# Minibinder designs against the enamine deaminase RidA

Target, bacterial enamine deaminase RidA: MELQERQIVSSGSPYEPVIGFARAVRLGNMIAVSGTAPLGPDGKTVAPGDAAAQTRRCLEIMQAALNQLGADLSTVIRTRIFLVHAEDWEQVGRVHGEFFGAVRPASTMVQVARLLDPQWLVEIEADALLPTGAP

Starting binder: RERFRVLYTEIQGDILKVYVRSPSGEEHVVTLYIPGLNNPNPPQYRIVSVERRGDNIVVTLRRR

Co-folded model of the target and the binder:
Amino acid sequence: MELQERQIVSSGSPYEPVIGFARAVRLGNMIAVSGTAPLGPDGKTVAPGDAAAQTRRCLEIMQAALNQLGADLSTVIRTRIFLVHAEDWEQVGRVHGEFFGAVRPASTMVQVARLLDPQWLVEIEADALLPTGAP
Amino acid sequence: RERFRVLYTEIQGDILKVYVRSPSGEEHVVTLYIPGLNNPNPPQYRIVSVERRGDNIVVTLRRR
């Protein structure tokens, strides 16, 4: 096994080792980014009531995690966006387009009954695949 | 020399943790400070080997 086959990025949350999850995981050229909530550096929700600002924060966190794994947004092939209010689709989608307009990943956007924190209007996960290192 | 198997690595800020297992199955964590890992365009490293040398566990890194 190559030494760099499995890599993780930690958010620093004490719950990561307890529940058994990471911010992002890279195995070979595949990267999975966990469902990402709009949390500030202090662990509090940014911009309560503002789905667009929360979306931007989620995507910034995801971009940073991808960078730490040697990737970037251009490697993202799939996003999944979980909304609390379906009517937020356009403002959330426009922010998604700011980050992914040239990349155009496969994407799902759906309303869920609720997210784990009532202040979270959005949560986003992503999959990425690095094209380099092919035979 | 005793060679450790790298199980996985973990990045948190500028800290790189290397989780390893000895040939006898004992697990260890080697914690390294690497300036710039938390930057927007961080340095990329490959772990070449992890070996016991005396009382120390030595991690050899190479820049990608």

All structures and binding outcomes described here are computed predictions, not measurements.

## L7N and Q12G

Q: Are L7N and Q12G together positive, negative or null for predicted affinity?

A: Negative, most likely. In the starting binder, L7 grazes target R6, while Q12 rests against target S10 and G12. The variant has no reliable docking position. Glycine removes a packing side chain and, like asparagine, suits a strand poorly, so either replacement could be responsible. The starting binder remains the parent sequence.

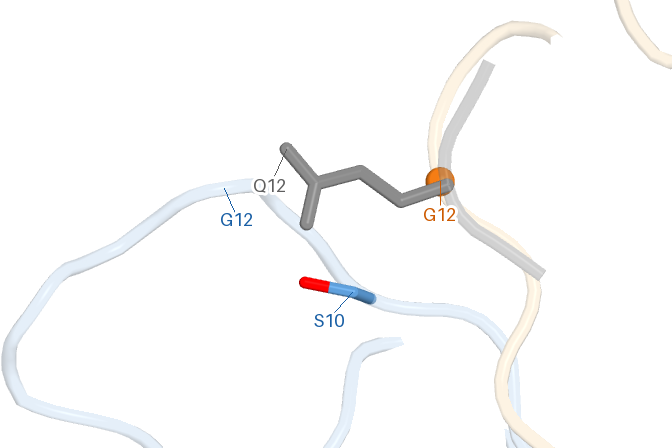
Q12G beside target S10 and G12, with the old side chain in gray, the new in orange and target residues in blue. The close-ups each come from a single predicted structure, whose polar contacts are dashed; a bond that most other predictions lack is treated as absent in the text.

## Y8L and T9V

Q: Up, down or flat: predicted binding after Y8L and T9V?

A: Up. Both sit in the binder's first strand, which pairs with a target strand through backbone hydrogen bonds. Leucine takes over tyrosine's packing against target R6 and I8. Valine keeps threonine's backbone bond to target I8, though the one to R6 is not seen here, and adds packing against target Q7. Compact nonpolar side chains may fit this seam better, but neither replacement is tested alone. Both enter the parent sequence.

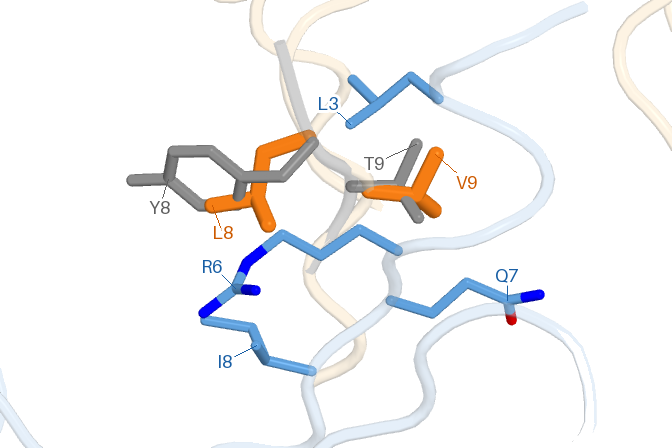
T9V and Y8L with target L3, R6, Q7 and I8.

## Y33P and Q44Y

Q: In brief, what is the expected effect of Y33P and Q44Y on binding?

A: They are expected to diminish it greatly. Binder Y33, in the third strand, has no lasting contact with the target, and loop residue Q44 only brushes target N67 and G70. The variant cannot be placed with confidence. Proline lacks a backbone NH and may disrupt the binder's sheet, though the tyrosine could also contribute. The parent sequence stays.

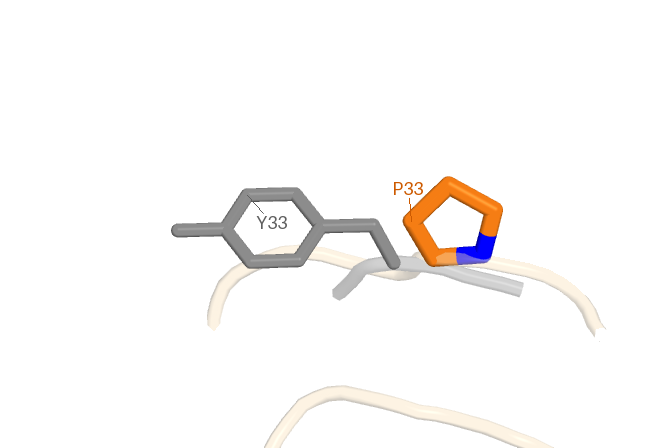
Y33P laid onto the parent's pose, with no target residue near enough to draw.

## I11R and R64L

Q: Do I11R and R64L make a better or a worse binder?

A: A much worse one, by prediction. Binder I11 forms backbone hydrogen bonds with target I8 and S10 and packs against V9 and Q68. Binder R64 lies near the similarly charged target R26. Leucine would remove that repulsion, yet no convincing complex forms. A plausible cause is arginine's charge in the snug site isoleucine fills. Neither replacement is kept.

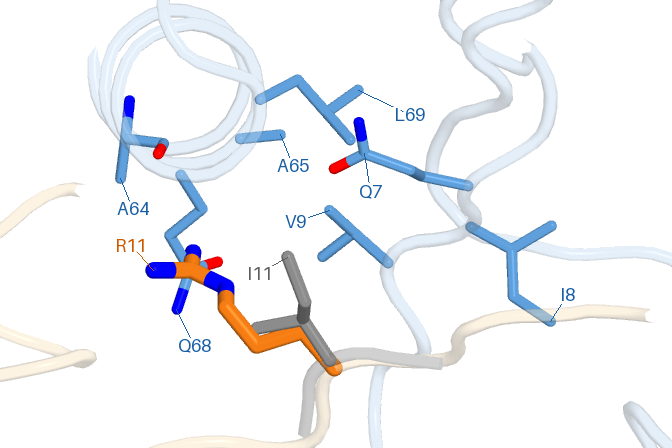
I11R laid onto the parent's pose, near target I8, V9, Q68 and L69.

## L7V, E10F, N38Q and I47S

Q: Do L7V, E10F, N38Q and I47S raise predicted binding?

A: They don't; they lower it sharply. Binder E10 packs against target I8 and S10 and hydrogen-bonds to S10, while loop residue N38 bonds to target Q68. Binder I47 skims target Q4, and L7 has no persistent partner. The variant's placement is uncertain. Phenylalanine cannot supply glutamate's hydrogen bond, but any of the replacements could matter. All are dropped.

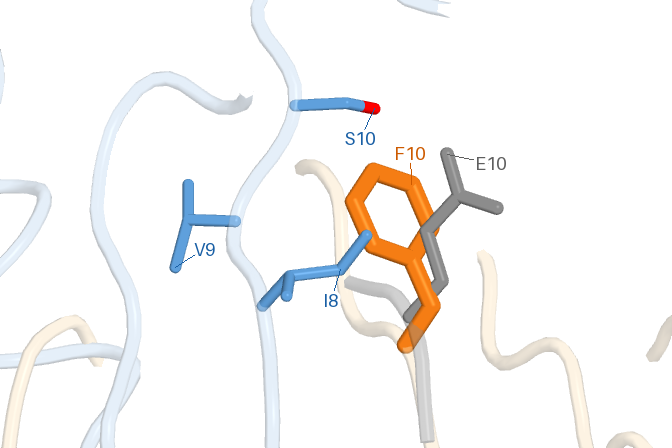
E10F laid onto the parent's pose, beside target I8, V9 and S10.

## N38S and Q44Y

Q: Is binding lost with N38S and Q44Y?

A: Yes, predicted binding declines steeply. In the parent sequence, N38 hydrogen-bonds to target Q68 and Q44 lightly touches target N67 and G70. Serine may be too short for that bond, and tyrosine needs more room than glutamine. Without a dependable model of the complex, these remain guesses. The parent sequence is unchanged.

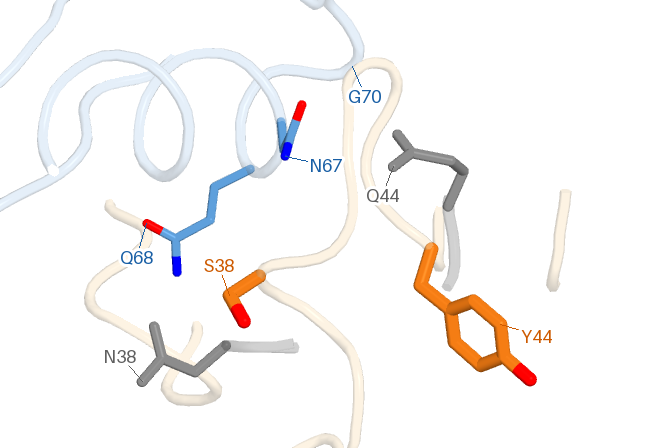
Q44Y and N38S laid onto the parent's pose, near target N67, Q68 and G70.

## L37A and I47E

Q: How do L37A and I47E rate for predicted affinity: positive, negative or null?

A: Negative, most likely. Binder L37, in a loop, and I47, in the fourth strand, lose their faint contacts with target Q68 and Q4, respectively. Such small losses explain little, so these hydrophobic residues may also support the binder's own shape. Both replacements are discarded.

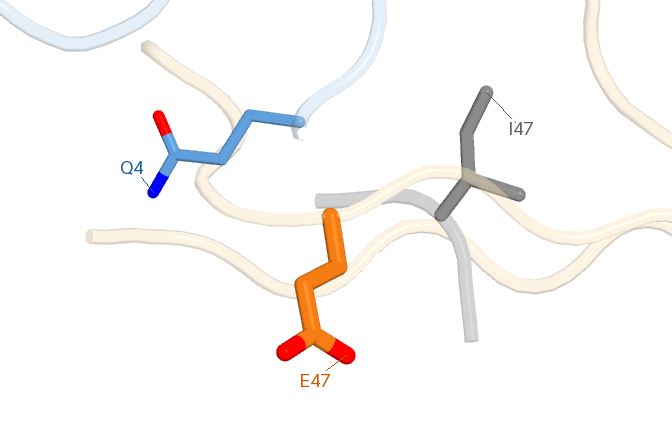
I47E beside target Q4.

## Q44Y and T60R

Q: After Q44Y and T60R, is predicted binding up, down or flat?

A: Down, by a wide margin. Binder Q44 sits at the fringe of target N67 and G70, and T60, in the fifth strand, makes no steady contact. The variant finds no clear binding position, and the contacts do not reveal why. The parent sequence stands.

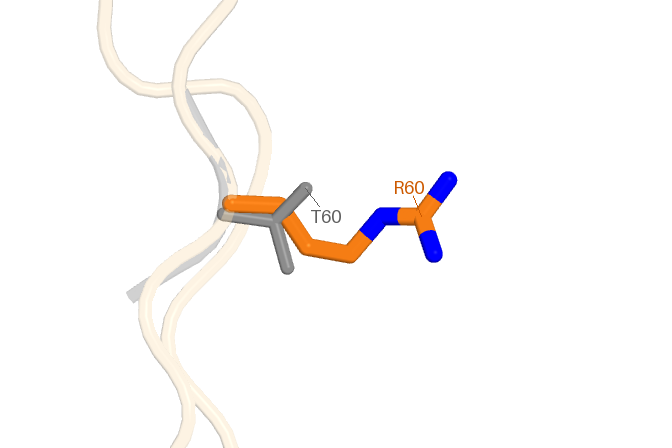
T60R laid onto the parent's pose, with no target residue within drawing range.

## R5K, N38S, Q44Y and V48E

Q: What effect on binding is expected from R5K, N38S, Q44Y and V48E?

A: They are expected to enhance it greatly. Where glutamine only brushed the surface, binder Y44 hydrogen-bonds to target Q7 and R26 and packs against them, as well as L69, G70 and P135. A broad ring with a polar tip suits this mixed site. Binder R46 gains a salt bridge to target E5, although it also replaces R64 as the positive charge near target R26. Binder S38 gives up asparagine's hydrogen bond to target Q68.

N38S and Q44Y alone fared badly, so R5K, V48E or both make the difference. Neither position holds a steady target contact, which suggests an indirect effect on the binder's shape or placement. All four enter the parent sequence.

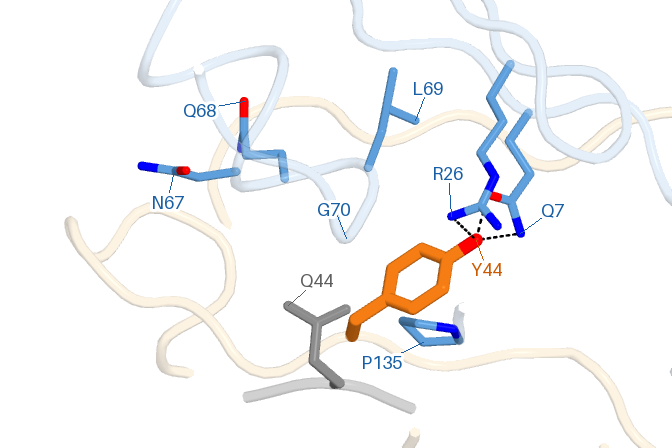
Q44Y among target Q7, R26, L69, G70 and P135.

## I11E and Y44M

Q: Would I11E and Y44M turn this into a better or a worse binder?

A: A far worse one, as modelled, with no trustworthy docking position. Glutamate puts a charge where binder I11 packs against target Q68. Methionine lacks Y44's ring and the hydroxyl suited to bonding with target Q7 and R26. Either loss could be decisive, and neither replacement is kept.

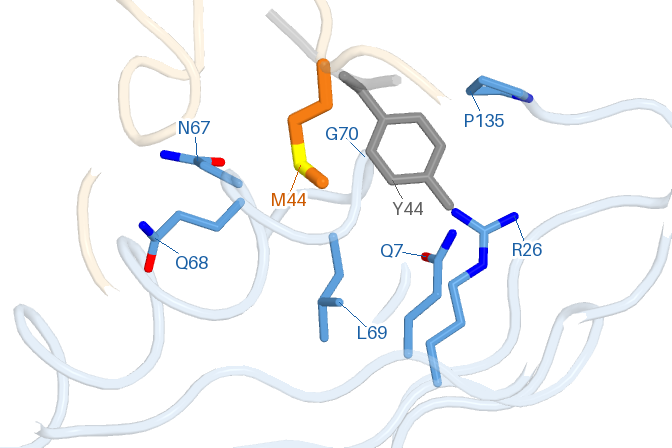
Y44M laid onto the parent's pose, near target Q7, R26, L69 and P135.

## Y44A and R62K

Q: Is predicted binding raised by Y44A and R62K?

A: It isn't; it is lowered. Binder A44 merely grazes target Q68, L69 and G70, losing tyrosine's hydrogen bonds and extensive packing. Binder R46 also loses its salt bridge to target E5, and new packing by binder V6 and I11 does not compensate. Position 62 has no steady contact before or after, so the missing tyrosine is the likelier cause. The parent sequence stays.

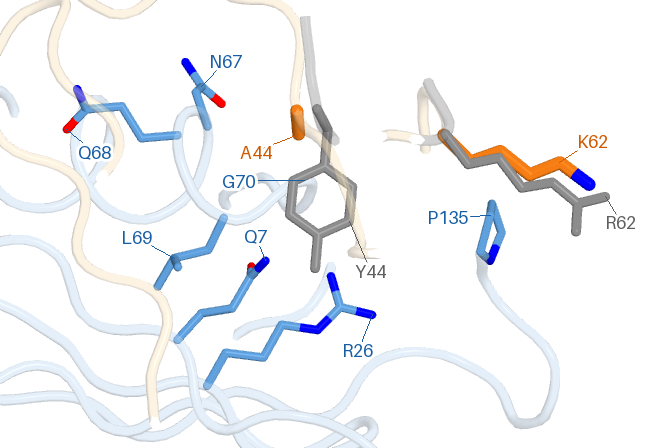
Y44A and R62K, with target Q7, R26, Q68, L69 and G70.

## I11L, Q12Y, P40S and Y45T

Q: Do I11L, Q12Y, P40S and Y45T cost binding?

A: Yes, predicted binding falls heavily. Some contacts grow: binder L11 keeps the strand pairing and adds target V9, Y12 extends its packing to target S11, and T45 gains a backbone bond to target Q7. However, S40 loses proline's backbone bond to target N67. Binder Y44 loses its bond to target R26 and its packing on G70, while R46 switches from target E5 to E2. Removing a rigid proline may unsettle the loop that presents Y44, though this design cannot isolate that. None is carried forward.

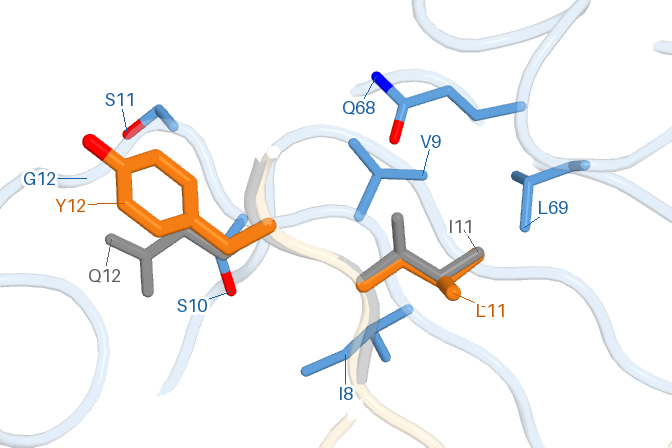
I11L and Q12Y along target I8 to G12, with Q68 and L69.

## E10K, I11N, R46L and I47V

Q: Positive, negative or null for predicted affinity: E10K, I11N, R46L and I47V?

A: Strongly negative, most likely. Lysine reverses the charge of binder E10, which bonds to target S10, and asparagine makes the I11 packing site polar. Leucine cannot form R46's salt bridge to target E5, while valine shortens I47, whose backbone bonds to that same glutamate. No credible complex emerges to separate these effects. All are set aside.

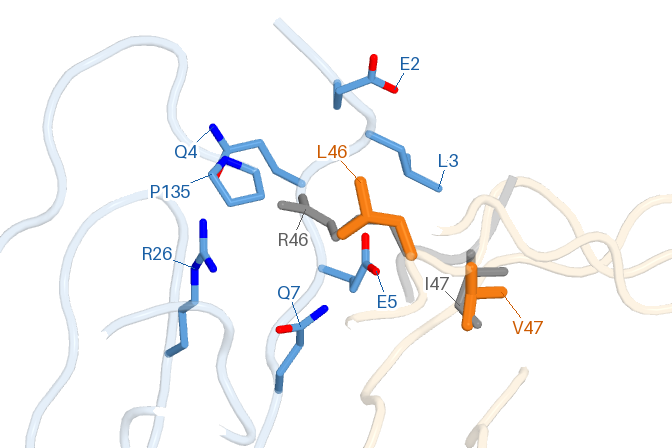
R46L and I47V laid onto the parent's pose, near target L3, Q4, E5 and R26.

## L8M, S38Q, R46H and R64A

Q: Up, down or flat: predicted binding with L8M, S38Q, R46H and R64A?

A: About flat. Binder M8 packs against target R6 and I8 as leucine does, and position 38 still just touches target Q68. Binder H46 and A64 rest on target P135, giving up the arginines' salt bridges to E5 and E2. Relief of the repulsion from target R26 and a new backbone bond from binder Y45 to target Q7 may offset this. The parent sequence is retained.

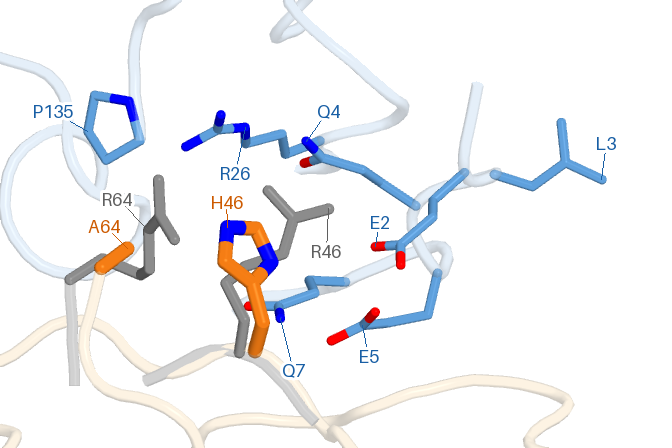
R46H and R64A with target E2, E5, R26 and P135.

## L8V and R46K

Q: Briefly, how are L8V and R46K expected to affect binding?

A: They are expected to have little or no effect. Binder V8 preserves the packing against target R6 and I8. Binder K46 loses arginine's salt bridge to target E5 and its bond to the L3 backbone, yet remains near R26. Those arginine contacts therefore appear dispensable. The parent sequence stays.

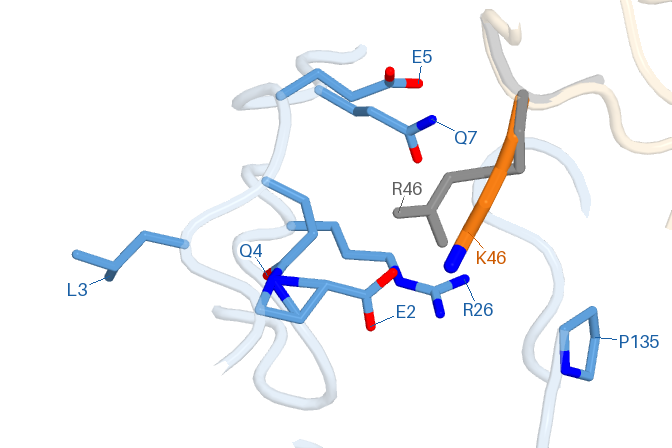
R46K near target L3, E5 and R26.

## Y45R and R46E

Q: Is the binder better or worse with Y45R and R46E?

A: Much worse, by prediction. Binder Y45 only grazes target Q7, whereas R45 packs against target L69 and G70 and bonds to the L69 backbone, bringing positive charge near R26. Binder E46 loses the bridge to target E5 and scarcely reaches P135. Meanwhile, binder L37, P40 and P42 lose their contacts with target N67 and Q68. Since other designs tolerate losing the bridge, this loosened loop is the likelier explanation. Neither replacement is kept.

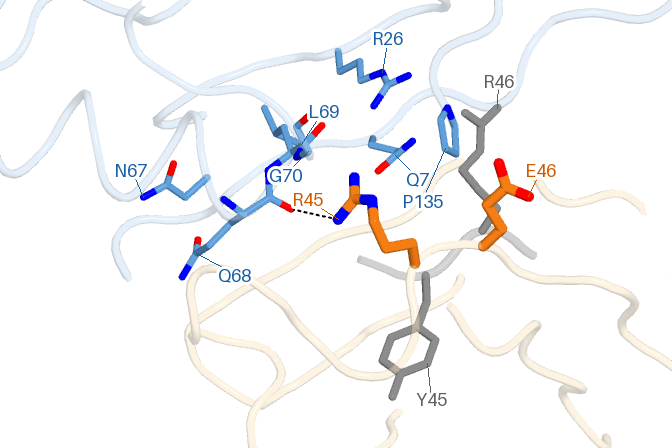
Y45R and R46E with target Q7, R26, L69, G70 and P135.

## V9E, L37Q, R46K and R64E

Q: Do V9E, L37Q, R46K and R64E increase predicted binding?

A: They don't; they reduce it severely, leaving no reliable pose. Binder V9 pairs with target R6 and I8 and packs against E5 and Q7, and L37 makes a backbone bond to target Q68. Glutamates at binder positions 9 and 64 could be repelled by target E5 and E2, and glutamine may weaken the loop. R46K, tolerated earlier, is the least suspect. All are dropped.

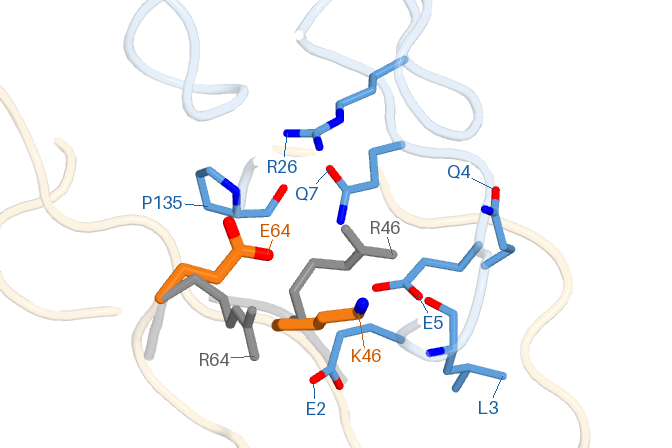
R46K and R64E laid onto the parent's pose, near target E2, E5, R26 and P135.

## N39D and N56R

Q: Is binding lost with N39D and N56R?

A: No, it is predicted to improve. Neither binder position, 39 in a loop or 56 in the fifth strand, contacts the target steadily before or after. Binder R46 gains a hydrogen bond to target Q4, but the contacts do not show how the replacements bring this about. Both are kept.

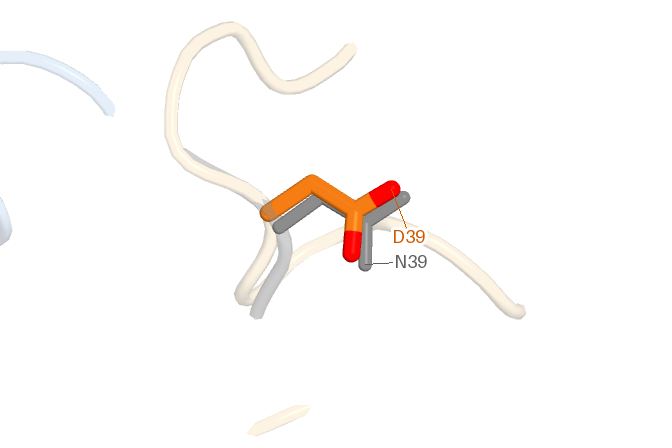
N39D, with no target residue close enough to draw.

## The final design

The best design carries R5K, Y8L, T9V, N38S, N39D, Q44Y, V48E and N56R. It is predicted to bind far better than the start, with a confidently modelled interface.

Final binder: RERFKVLLVEIQGDILKVYVRSPSGEEHVVTLYIPGLSDPNPPYYRIESVERRGDRIVVTLRRR

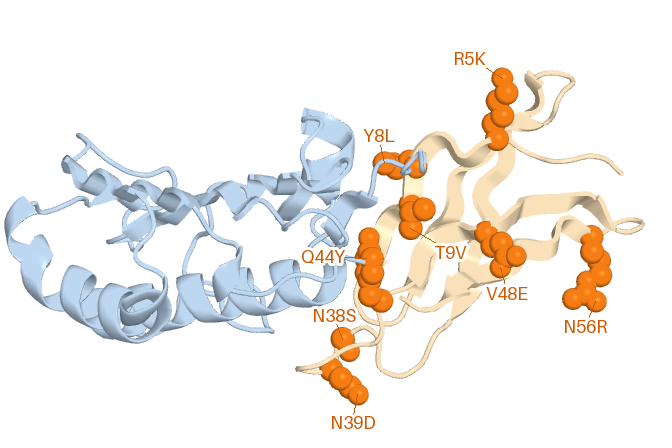
The final complex, with the target pale blue, the binder pale orange and side chains that differ from the start as orange spheres.

## What the predictions favor against RidA

The predictions favor a binder strand paired with target R6 to S10 through the backbone of binder positions 9 and 11. Position 8 suits a nonpolar side chain, with leucine, methionine and valine all appearing acceptable. Valine at 9 and isoleucine at 11 supply packing, glutamate at 10 bonds to target S10, and glutamine at 12 covers target S10 and G12.

They also favor a loop held against target N67 and Q68 by binder L37, P40 and P42, with tyrosine at 44 in the site around target Q7, R26 and L69. That tyrosine pays off only in designs that also carry R5K and V48E. Binder I47 adds a backbone bond to target E5, while the salt bridges from positions 46 and 64 seem optional.

The predictions disfavor charged or polar replacements at binder position 11, charge at 9, glycine or proline within strands, removal of Y44, and changes that loosen the loop. These cautions are inferences, because every design combines several replacements.